# Side-chain swaps in a minibinder against a lactococcin 972 family bacteriocin

The surface covered by the binder consisted mostly of loops, with adjoining stretches of strand, and presented exposed tryptophans among smaller nonpolar, polar and basic residues. It belonged to a lactococcin 972 family bacteriocin from Actinomycetaceae, and the binder was a three-helix design of 79 residues. All structures and binding outcomes described here were computed rather than measured.

Target sequence: MVLPAQATTTSDNPVPSTTQSEITDDQIQPAWLAYGPLKQYPVEGGTWEYGFWNARVRSYYTVGRCHGSTVRMDNRTKESIRTKAHQKSVAELWAVQHPWAKDRYNYWICK

Starting binder sequence: QNITFSSRDRRRLMRLLEKLLREYQPKIAEARREAREESGGGASEEDLDESNEAVRAVFLEFYRQQQRIIQRAAEEAQQ

Predicted structure:
Amino acid sequence: MVLPAQATTTSDNPVPSTTQSEITDDQIQPAWLAYGPLKQYPVEGGTWEYGFWNARVRSYYTVGRCHGSTVRMDNRTKESIRTKAHQKSVAELWAVQHPWAKDRYNYWICK
Amino acid sequence: QNITFSSRDRRRLMRLLEKLLREYQPKIAEARREAREESGGGASEEDLDESNEAVRAVFLEFYRQQQRIIQRAAEEAQQ
Repeated sequence: MVLPAQATTTSDNPVPSTTQSEITDDQIQPAWLAYGPLKQYPVEGGTWEYGFWNARVRSYYTVGRCHGSTVRMDNRTKESIRTKAHQKSVAELWAVQHPWAKDRYNYWICK
Repeated sequence: QNITFSSRDRRRLMRLLEKLLREYQPKIAEARREAREESGGGASEEDLDESNEAVRAVFLEFYRQQQRIIQRAAEEAQQ
């Protein structure tokens, strides 16, 4: 499935190469939302999954100790509840792509 | 992105996108509810979003509309 990102003009800029990668949701421009799901394995352990897909910016974290996660979209912030070991923490916000989008994703360990 | 938007064009684009999101939230919810009934009530939202044809179709349509709005705004900003 190819969904071209059309925020880019066709006349005066390098064309984003959406046809050169296998993408289920179209992403354009580094300054826009981070297309997900993206996965990392923090030094604190576990699996951190984050990014923008299916109309939400998301931060999910699963680890063998008390933890949580956070997402920020523009001026909005969502923080998960304190989450038990081995359960997935959930932080999500409804979002749309736009040229000035600012998304930020974090995970954390309970004190 | 090299397109320069006036303050008015930027506000208009943001209003259109926010309206689109508000329109699609209930459509997504309804599609999920119907899909959950079809599956006997056991499937998670994540499972439905990924595997259920009707739910995926609503997300795809949302994405297409989002891109159309952005593309039109970008074309108008270039005039």

In the starting model, binder helix 1 ran along the target segment from Trp94 to Trp100. Helix 3 lay against target Trp32, Asn54, Ala55, Val96 and Gln97, while Glu46 of helix 2 formed a salt bridge with target Lys88. Each mutant was built on the running best, initially this starting design, and compared with it.

## Asn2→His

Binder Asn2, in the N-terminal loop, had no consistent contact with the target. Predicted binding was essentially unchanged with histidine, and the swap was not kept. The binder moved somewhat, but histidine found no partner either.

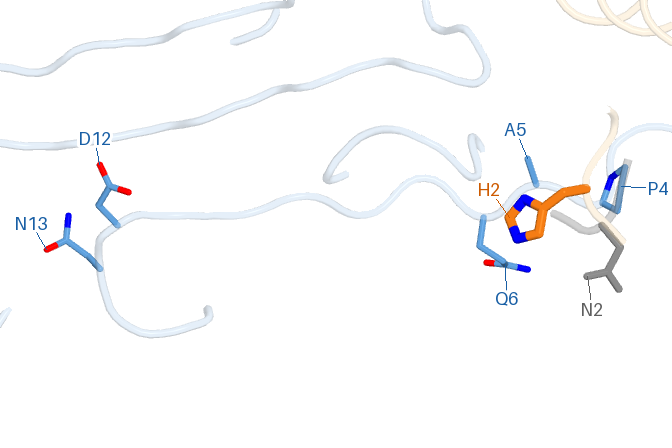
Asn2→His near target Pro4, Ala5, Gln6, Asp12 and Asn13, with the old side chain in gray, the new one in orange and target residues in blue. Here and below, any dashes link polar atoms that lie close in one sampled model; the discussion ignores those that don't recur across predictions.

## Gln25→Lys

Gln25, in binder helix 1, rested against target Trp94. The calculation favored lysine, and this mutant became the running best. Lys25 kept the Trp94 contact, although binder Leu21 parted from target Ala95 and binder Phe62 from target Val96. Lysine can lay its methylene groups along an indole ring and bring a positive charge near the aromatic face, which may account for the gain.

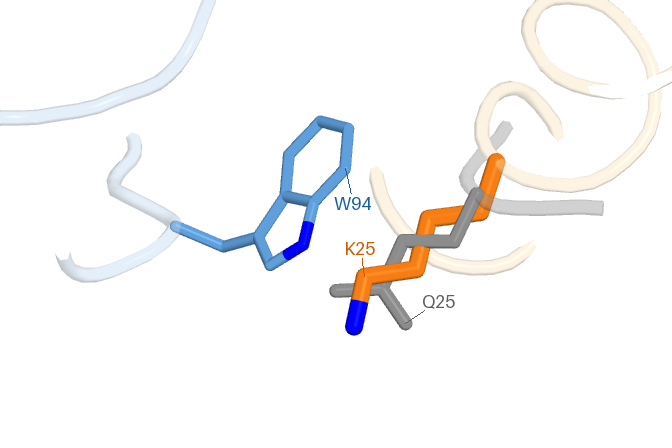
Gln25→Lys beside target Trp94.

## Arg10→Phe and Phe59→Tyr

Binder Arg10, in helix 1, lay against target Trp100, and Phe59, in helix 3, against target Asn54 and Ala55. Together these swaps reduced predicted binding and were discarded. The binder docked differently, with Phe10 on target Ile28 and Pro30, and Tyr59 on target Trp94, Ala95 and Val96. Either the lost charge or the added hydroxyl could have unsettled the original arrangement.

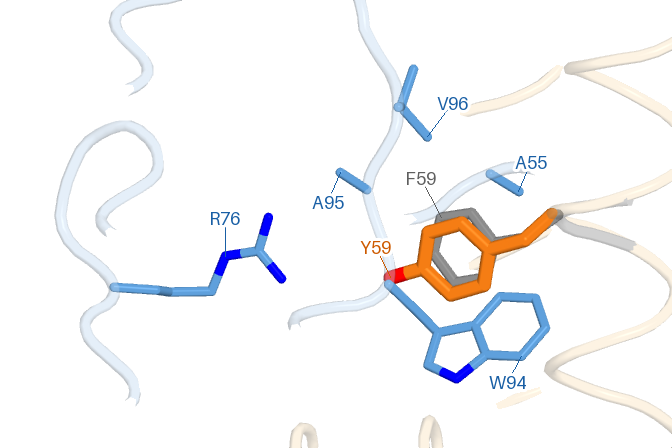
Phe59→Tyr with target Ala55, Arg76, Trp94, Ala95 and Val96, the old binder overlaid on the new pose.

## Met14→Gly

Met14 extended from binder helix 1 to target His98 and Trp100. Glycine was strongly disfavored by the calculation and was not retained. The binder could no longer be placed reliably. Glycine removes a flexible nonpolar side chain suited to fitting against rings and also tends to destabilize helices, so both effects may have contributed.

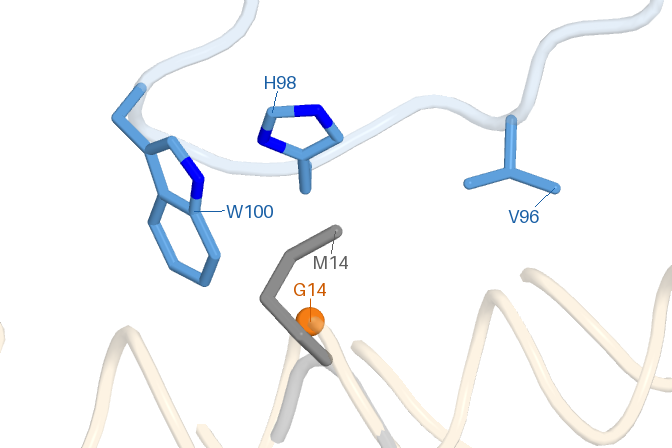
Met14→Gly with target Val96, His98 and Trp100.

## Gln1→Leu and Glu50→Lys

The binder's terminal Gln1 had no regular partner, while Glu50, in helix 2, only grazed target Trp53 and Asn54. Predicted binding was reduced, and the running best stood. Leu1 reached target Trp32 and Lys50 made no lasting contact, but the salt bridges from binder Glu46 to target Lys88 and from binder Asp49 to target Arg56 disappeared. Reversing a charge near these basic target residues was a plausible cause, though that swap was not tested alone.

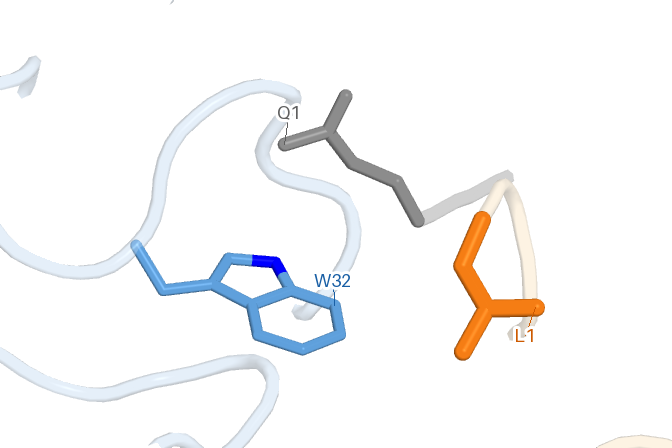
Gln1→Leu beside target Trp32, with the old binder superposed on the new pose.

## Phe59→Ile and Tyr63→Asn

In binder helix 3, Phe59 contacted target Asn54 and Ala55, and Tyr63 brushed target Ile28, Gln29, Pro30 and Gln97. The paired swaps greatly reduced predicted binding and were dropped. No dependable model of the complex emerged. Replacing both rings with smaller side chains probably left this helix face poorly filled, but their separate effects could not be distinguished.

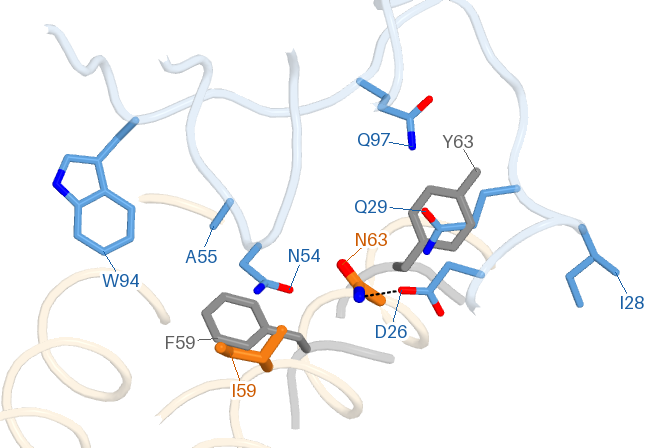
Phe59→Ile and Tyr63→Asn among target Asp26, Ile28, Gln29, Asn54, Ala55, Trp94 and Gln97.

## Leu60→Val

Leu60, in binder helix 3, made only glancing contact with target Asp26. Valine left predicted binding about the same, so leucine stayed. The shorter side chain had no persistent target contact, suggesting that the touch on Asp26 had contributed little.

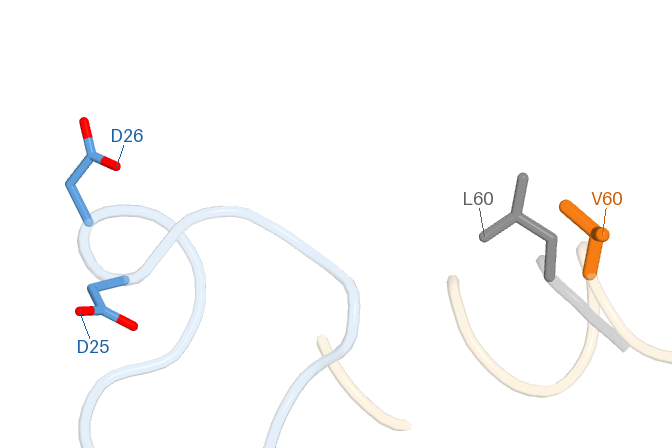
Leu60→Val near target Asp25 and Asp26.

## Lys25→Tyr

The lysine introduced earlier at binder position 25 lay against target Trp94. Tyrosine was disfavored by the calculation, and lysine remained. The binder moved, leaving Tyr25 without a stable partner and separating binder Glu46 from target Lys88. A rigid ring may have been unable to follow the path that a flexible chain took to the indole.

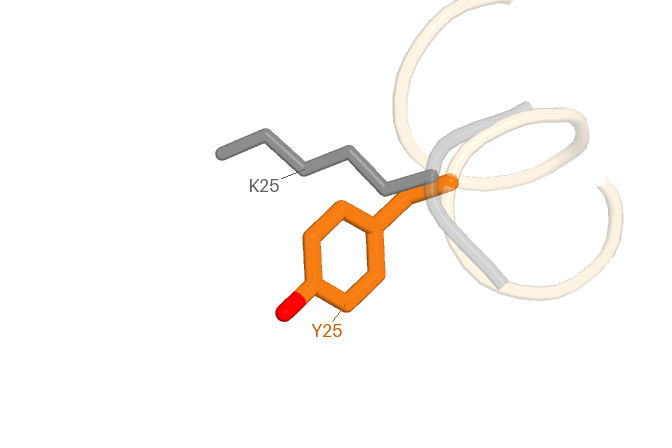
Lys25→Tyr, with the old binder overlaid on the new pose and no target residue near enough to draw.

## Gln66→Arg

Gln66, in binder helix 3, touched target Val96 and Gln97 and formed a hydrogen bond to the Gln97 backbone. With arginine, predicted binding was sharply reduced, and the swap was rejected. The binder's position became uncertain. A backbone hydrogen bond demands a particular distance and angle, which the longer, charged side chain probably could not meet.

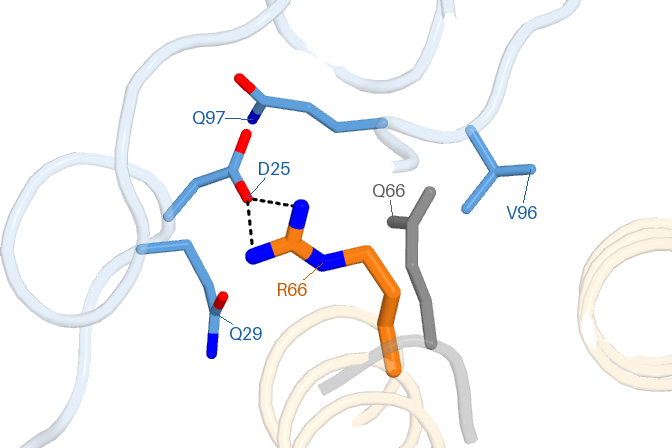
Gln66→Arg with target Asp25, Gln29, Val96 and Gln97.

## Leu17→Trp

Leu17, in binder helix 1, made a nonpolar contact with target Val96. The calculation disfavored tryptophan, leaving the running best in place. The binder adopted another orientation, in which Trp17 met target Trp32, Leu33, Gln97, His98 and Pro99. The indole was probably too bulky for the space beside Val96, and its new contacts apparently did not compensate for the rearrangement.

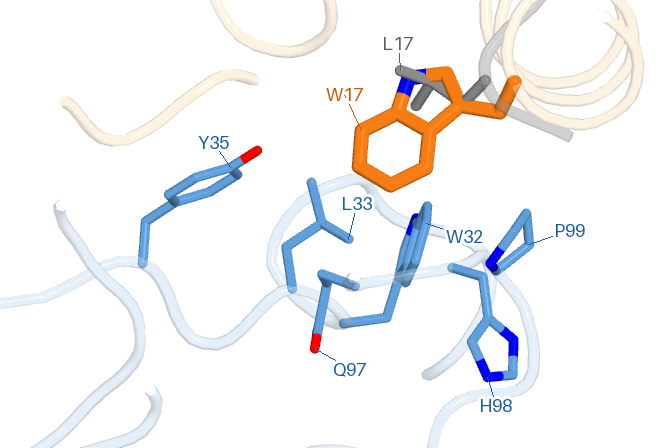
Leu17→Trp with target Trp32, Leu33, Tyr35, Gln97, His98 and Pro99, the old binder superposed on the new pose.

## Gln1→Phe

Binder Gln1 did not steadily engage the target. Phenylalanine made no appreciable difference to predicted binding and was not adopted. Its ring settled against target Pro30, Trp32 and Pro99, while binder Glu46 lost its salt bridge to target Lys88. These changes may have cancelled, or contacts from a mobile terminus may simply have been worth little.

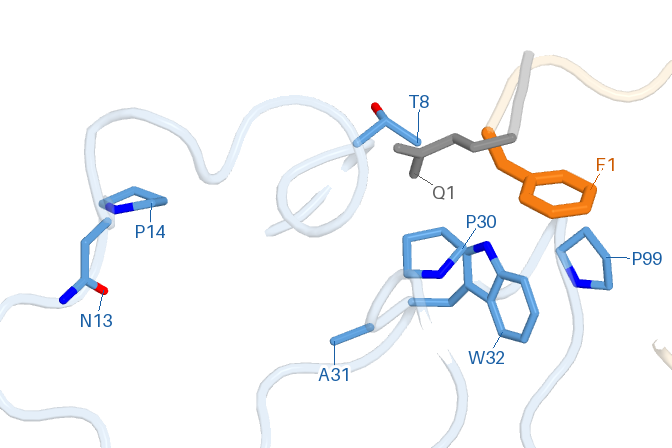
Gln1→Phe among target residues including Pro30, Ala31, Trp32 and Pro99.

## Asp9→Glu and Asp49→Glu

Binder Asp9, in helix 1, lacked a consistent partner, whereas Asp49, in helix 2, formed a salt bridge with target Arg56. Predicted binding was improved, and both swaps entered the running best. The binder adjusted its position, and Glu49 paired with target Arg58 as well as Arg56, while Glu9 remained unengaged. Greater reach toward the arginines offered one explanation, but glutamate also suits helices better than aspartate, and neither swap was isolated.

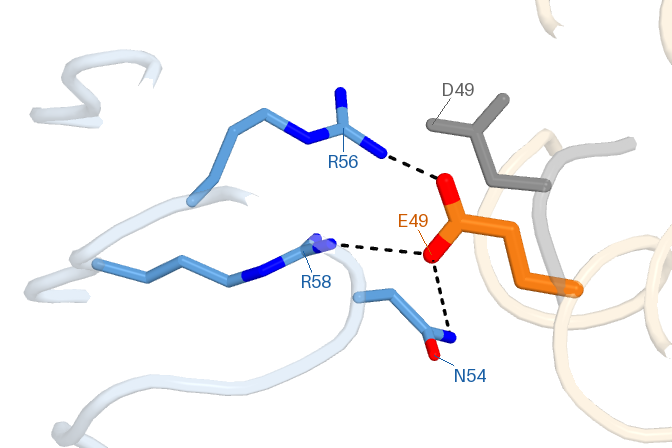
Asp49→Glu with target Asn54, Arg56 and Arg58.

## Ala29→Leu

Ala29, in binder helix 1, had no sustained contact with the target. Leucine was favored by the calculation and carried forward in the running best. It reached target Trp94, joining binder Leu21, Lys25 and Ile28, and probably helped by burying more of the indole. As the binder resettled, its own Arg56 gained a hydrogen bond to target Asn54. Binder Phe59 and Phe62 drew away from target Ala55, and binder Gln66 from target Val96.

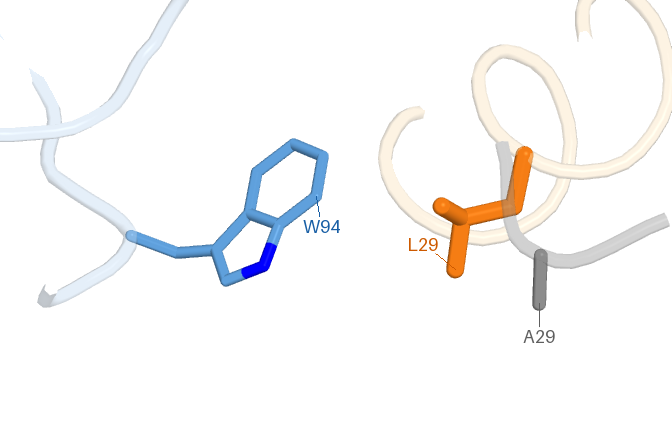
Ala29→Leu beside target Trp94.

## Met14→Gly in the Leu29 background

In the updated running best, binder Met14 still lay against target His98 and Trp100. Glycine reduced predicted binding, less severely than before, and was again set aside. Gly14 held no steady contact, and the displaced binder lost the hydrogen bond from its Arg56 to target Asn54. Binder Phe62 and Gln66 regained target Ala55 and Val96, respectively, which apparently did not make up for the missing methionine.

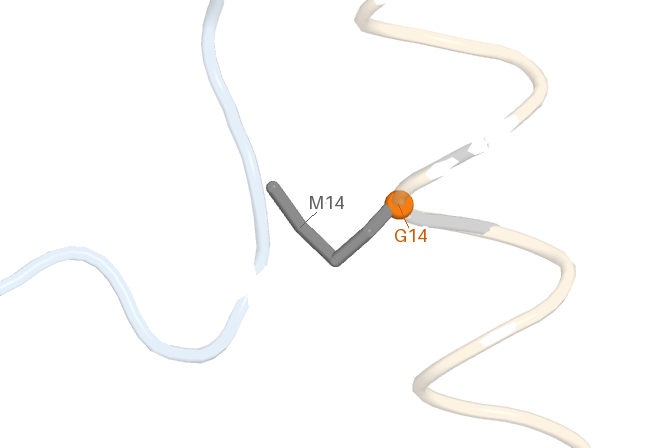
Met14→Gly, with the old binder laid over the new pose and no target residue within drawing distance.

## Arg10→Lys and Glu45→Asp

Binder Arg10 leaned on target Trp100, while Glu45, in helix 2, had no regular target contact. The calculation showed no real preference for this mutant, and neither swap was kept. Lys10 maintained the Trp100 contact and Asp45 stayed free, consistent with conservative swaps that preserved each charge.

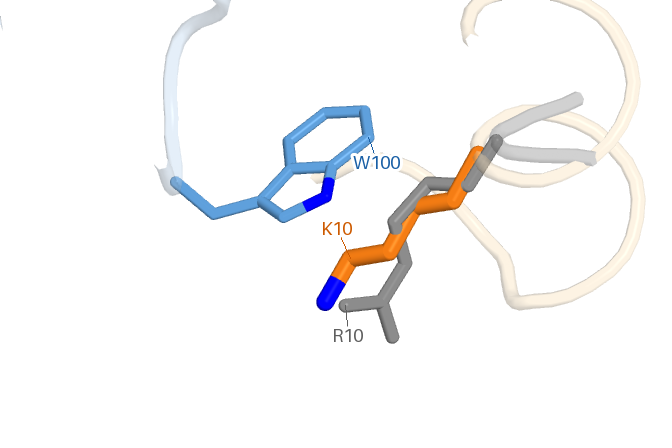
Arg10→Lys beside target Trp100.

## Met14→Gly and Glu45→Asp

This mutant altered binder Met14, the partner of target His98 and Trp100, together with the binder's unengaged Glu45. Predicted binding was reduced, so the running best was retained. In the shifted complex, Gly14 merely skimmed Trp100, Asp45 found no partner, and binder Gln66 recovered its contact with target Val96. Glycine was the likely cause, since it had been disfavored alone in the same background.

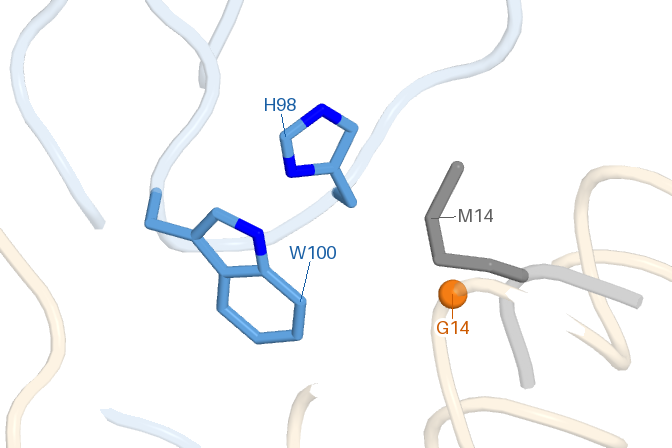
Met14→Gly with target His98 and Trp100.

## Phe59→Leu

Binder Phe59 now rested against target Asn54. Leucine caused a large reduction in predicted binding and was discarded. No reliable docking arrangement was found. The Asn54 contact alone hardly explained so large an effect, and the ring may also have supported the packing of the binder's helices. This would agree with the disfavored mutants that carried tyrosine or isoleucine here alongside other swaps.

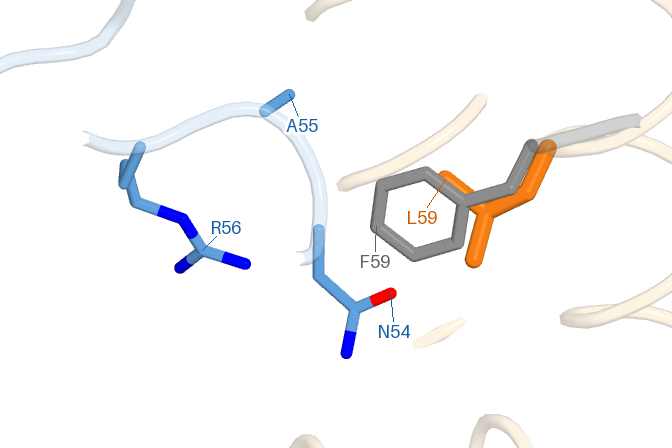
Phe59→Leu with target Asn54, Ala55 and Arg56, the mutant overlaid on the earlier design's pose.

## Lys25→Phe and Glu50→Val

Binder Lys25 flanked target Trp94, and binder Glu50 lightly touched target Trp53 and Asn54. The pair was disfavored by the calculation and not carried forward. Phe25 still met Trp94, but Val50 had no stable contact. As the binder moved, its Leu21, Leu29 and Arg56 lost target Ala95, Trp94 and Asn54, respectively, while its Phe62 reached target Ala55 and its Gln67 formed a hydrogen bond to target Gln97. The ring may have crowded out Leu29, although losing the acidic Glu50 could also have mattered.

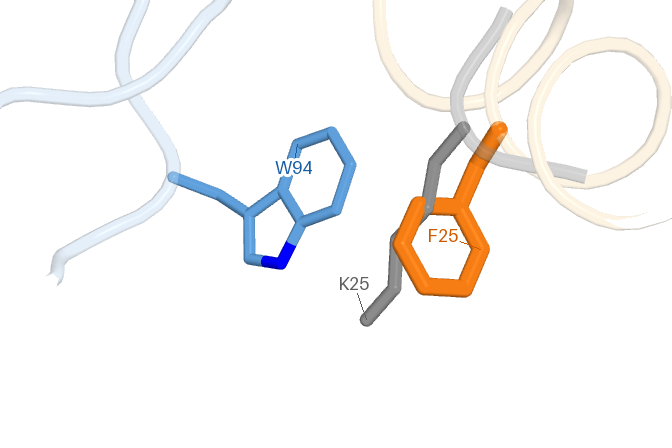
Lys25→Phe beside target Trp94, with the old binder superposed on the new pose.

## Arg10→Lys

Binder Arg10, which contacted target Trp100, was here swapped on its own. Predicted binding was effectively unchanged, and arginine was kept. Despite some movement of the binder, Lys10 stayed against Trp100, suggesting that either long, positively charged side chain could serve.

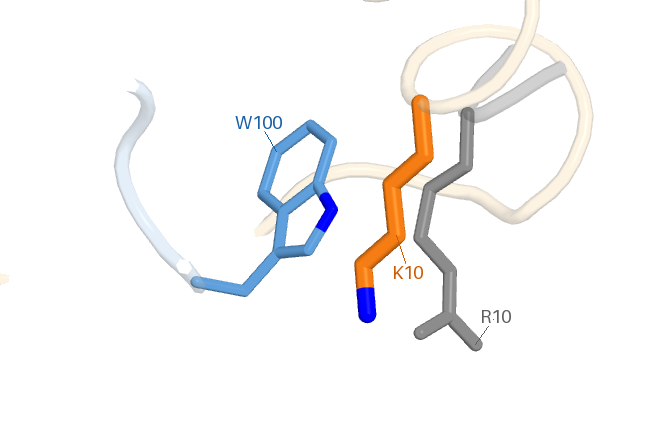
Arg10→Lys with target Trp100.

## The resulting design and the target's preferences

The best design overall carried Asp9→Glu, Gln25→Lys, Ala29→Leu and Asp49→Glu. Its predicted binding was greatly improved over that of the starting design, and its interface was modelled with confidence.

Final binder sequence: QNITFSSRERRRLMRLLEKLLREYKPKILEARREAREESGGGASEEDLEESNEAVRAVFLEFYRQQQRIIQRAAEEAQQ

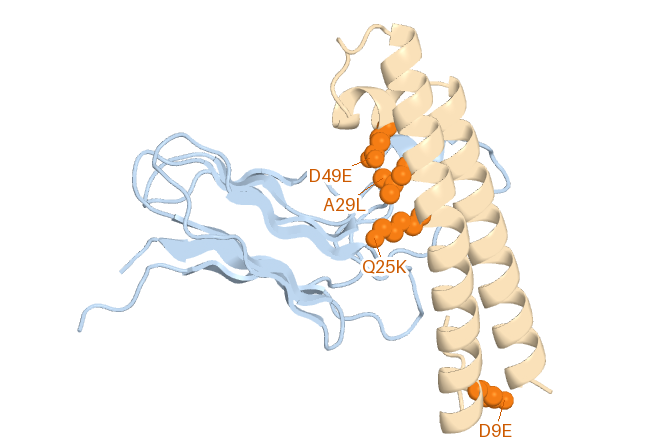
The whole final complex, with the target in pale blue, the binder in pale orange and the side chains that differ from the start as orange spheres.

The predictions favored a binder whose first helix covered the target from Trp94 to Trp100. Target Trp94 was best accommodated by aliphatic binder residues at positions 21, 28 and 29, with a flexible lysine at 25. Further along, binder Leu17 suited target Val96, and binder Met14 suited target His98 and Trp100, while arginine and lysine served about equally at position 10. Binder Phe5 and Leu13 also covered target Pro99 and Trp100, but were never varied.

On helix 2, the favored design presented Glu49 to target Arg56 and Arg58, although this swap was assessed only together with Asp9→Glu. On helix 3, the calculation favored keeping Phe59 against target Asn54 and Gln66 bonded to the backbone of target Gln97. The binder's untested Arg56, Phe62 and Ile70 completed that face, meeting target Asn54, Val96 and Trp32, respectively.

The predictions argued against glycine at binder position 14, tryptophan at 17, aromatic rings at 25, and the replacements tried at 59 and 66. Mutants lacking Glu50 or Tyr63 were also disfavored, though each carried another swap. Single swaps at the N-terminus or at position 60 brought no predicted gain, even when one added contacts.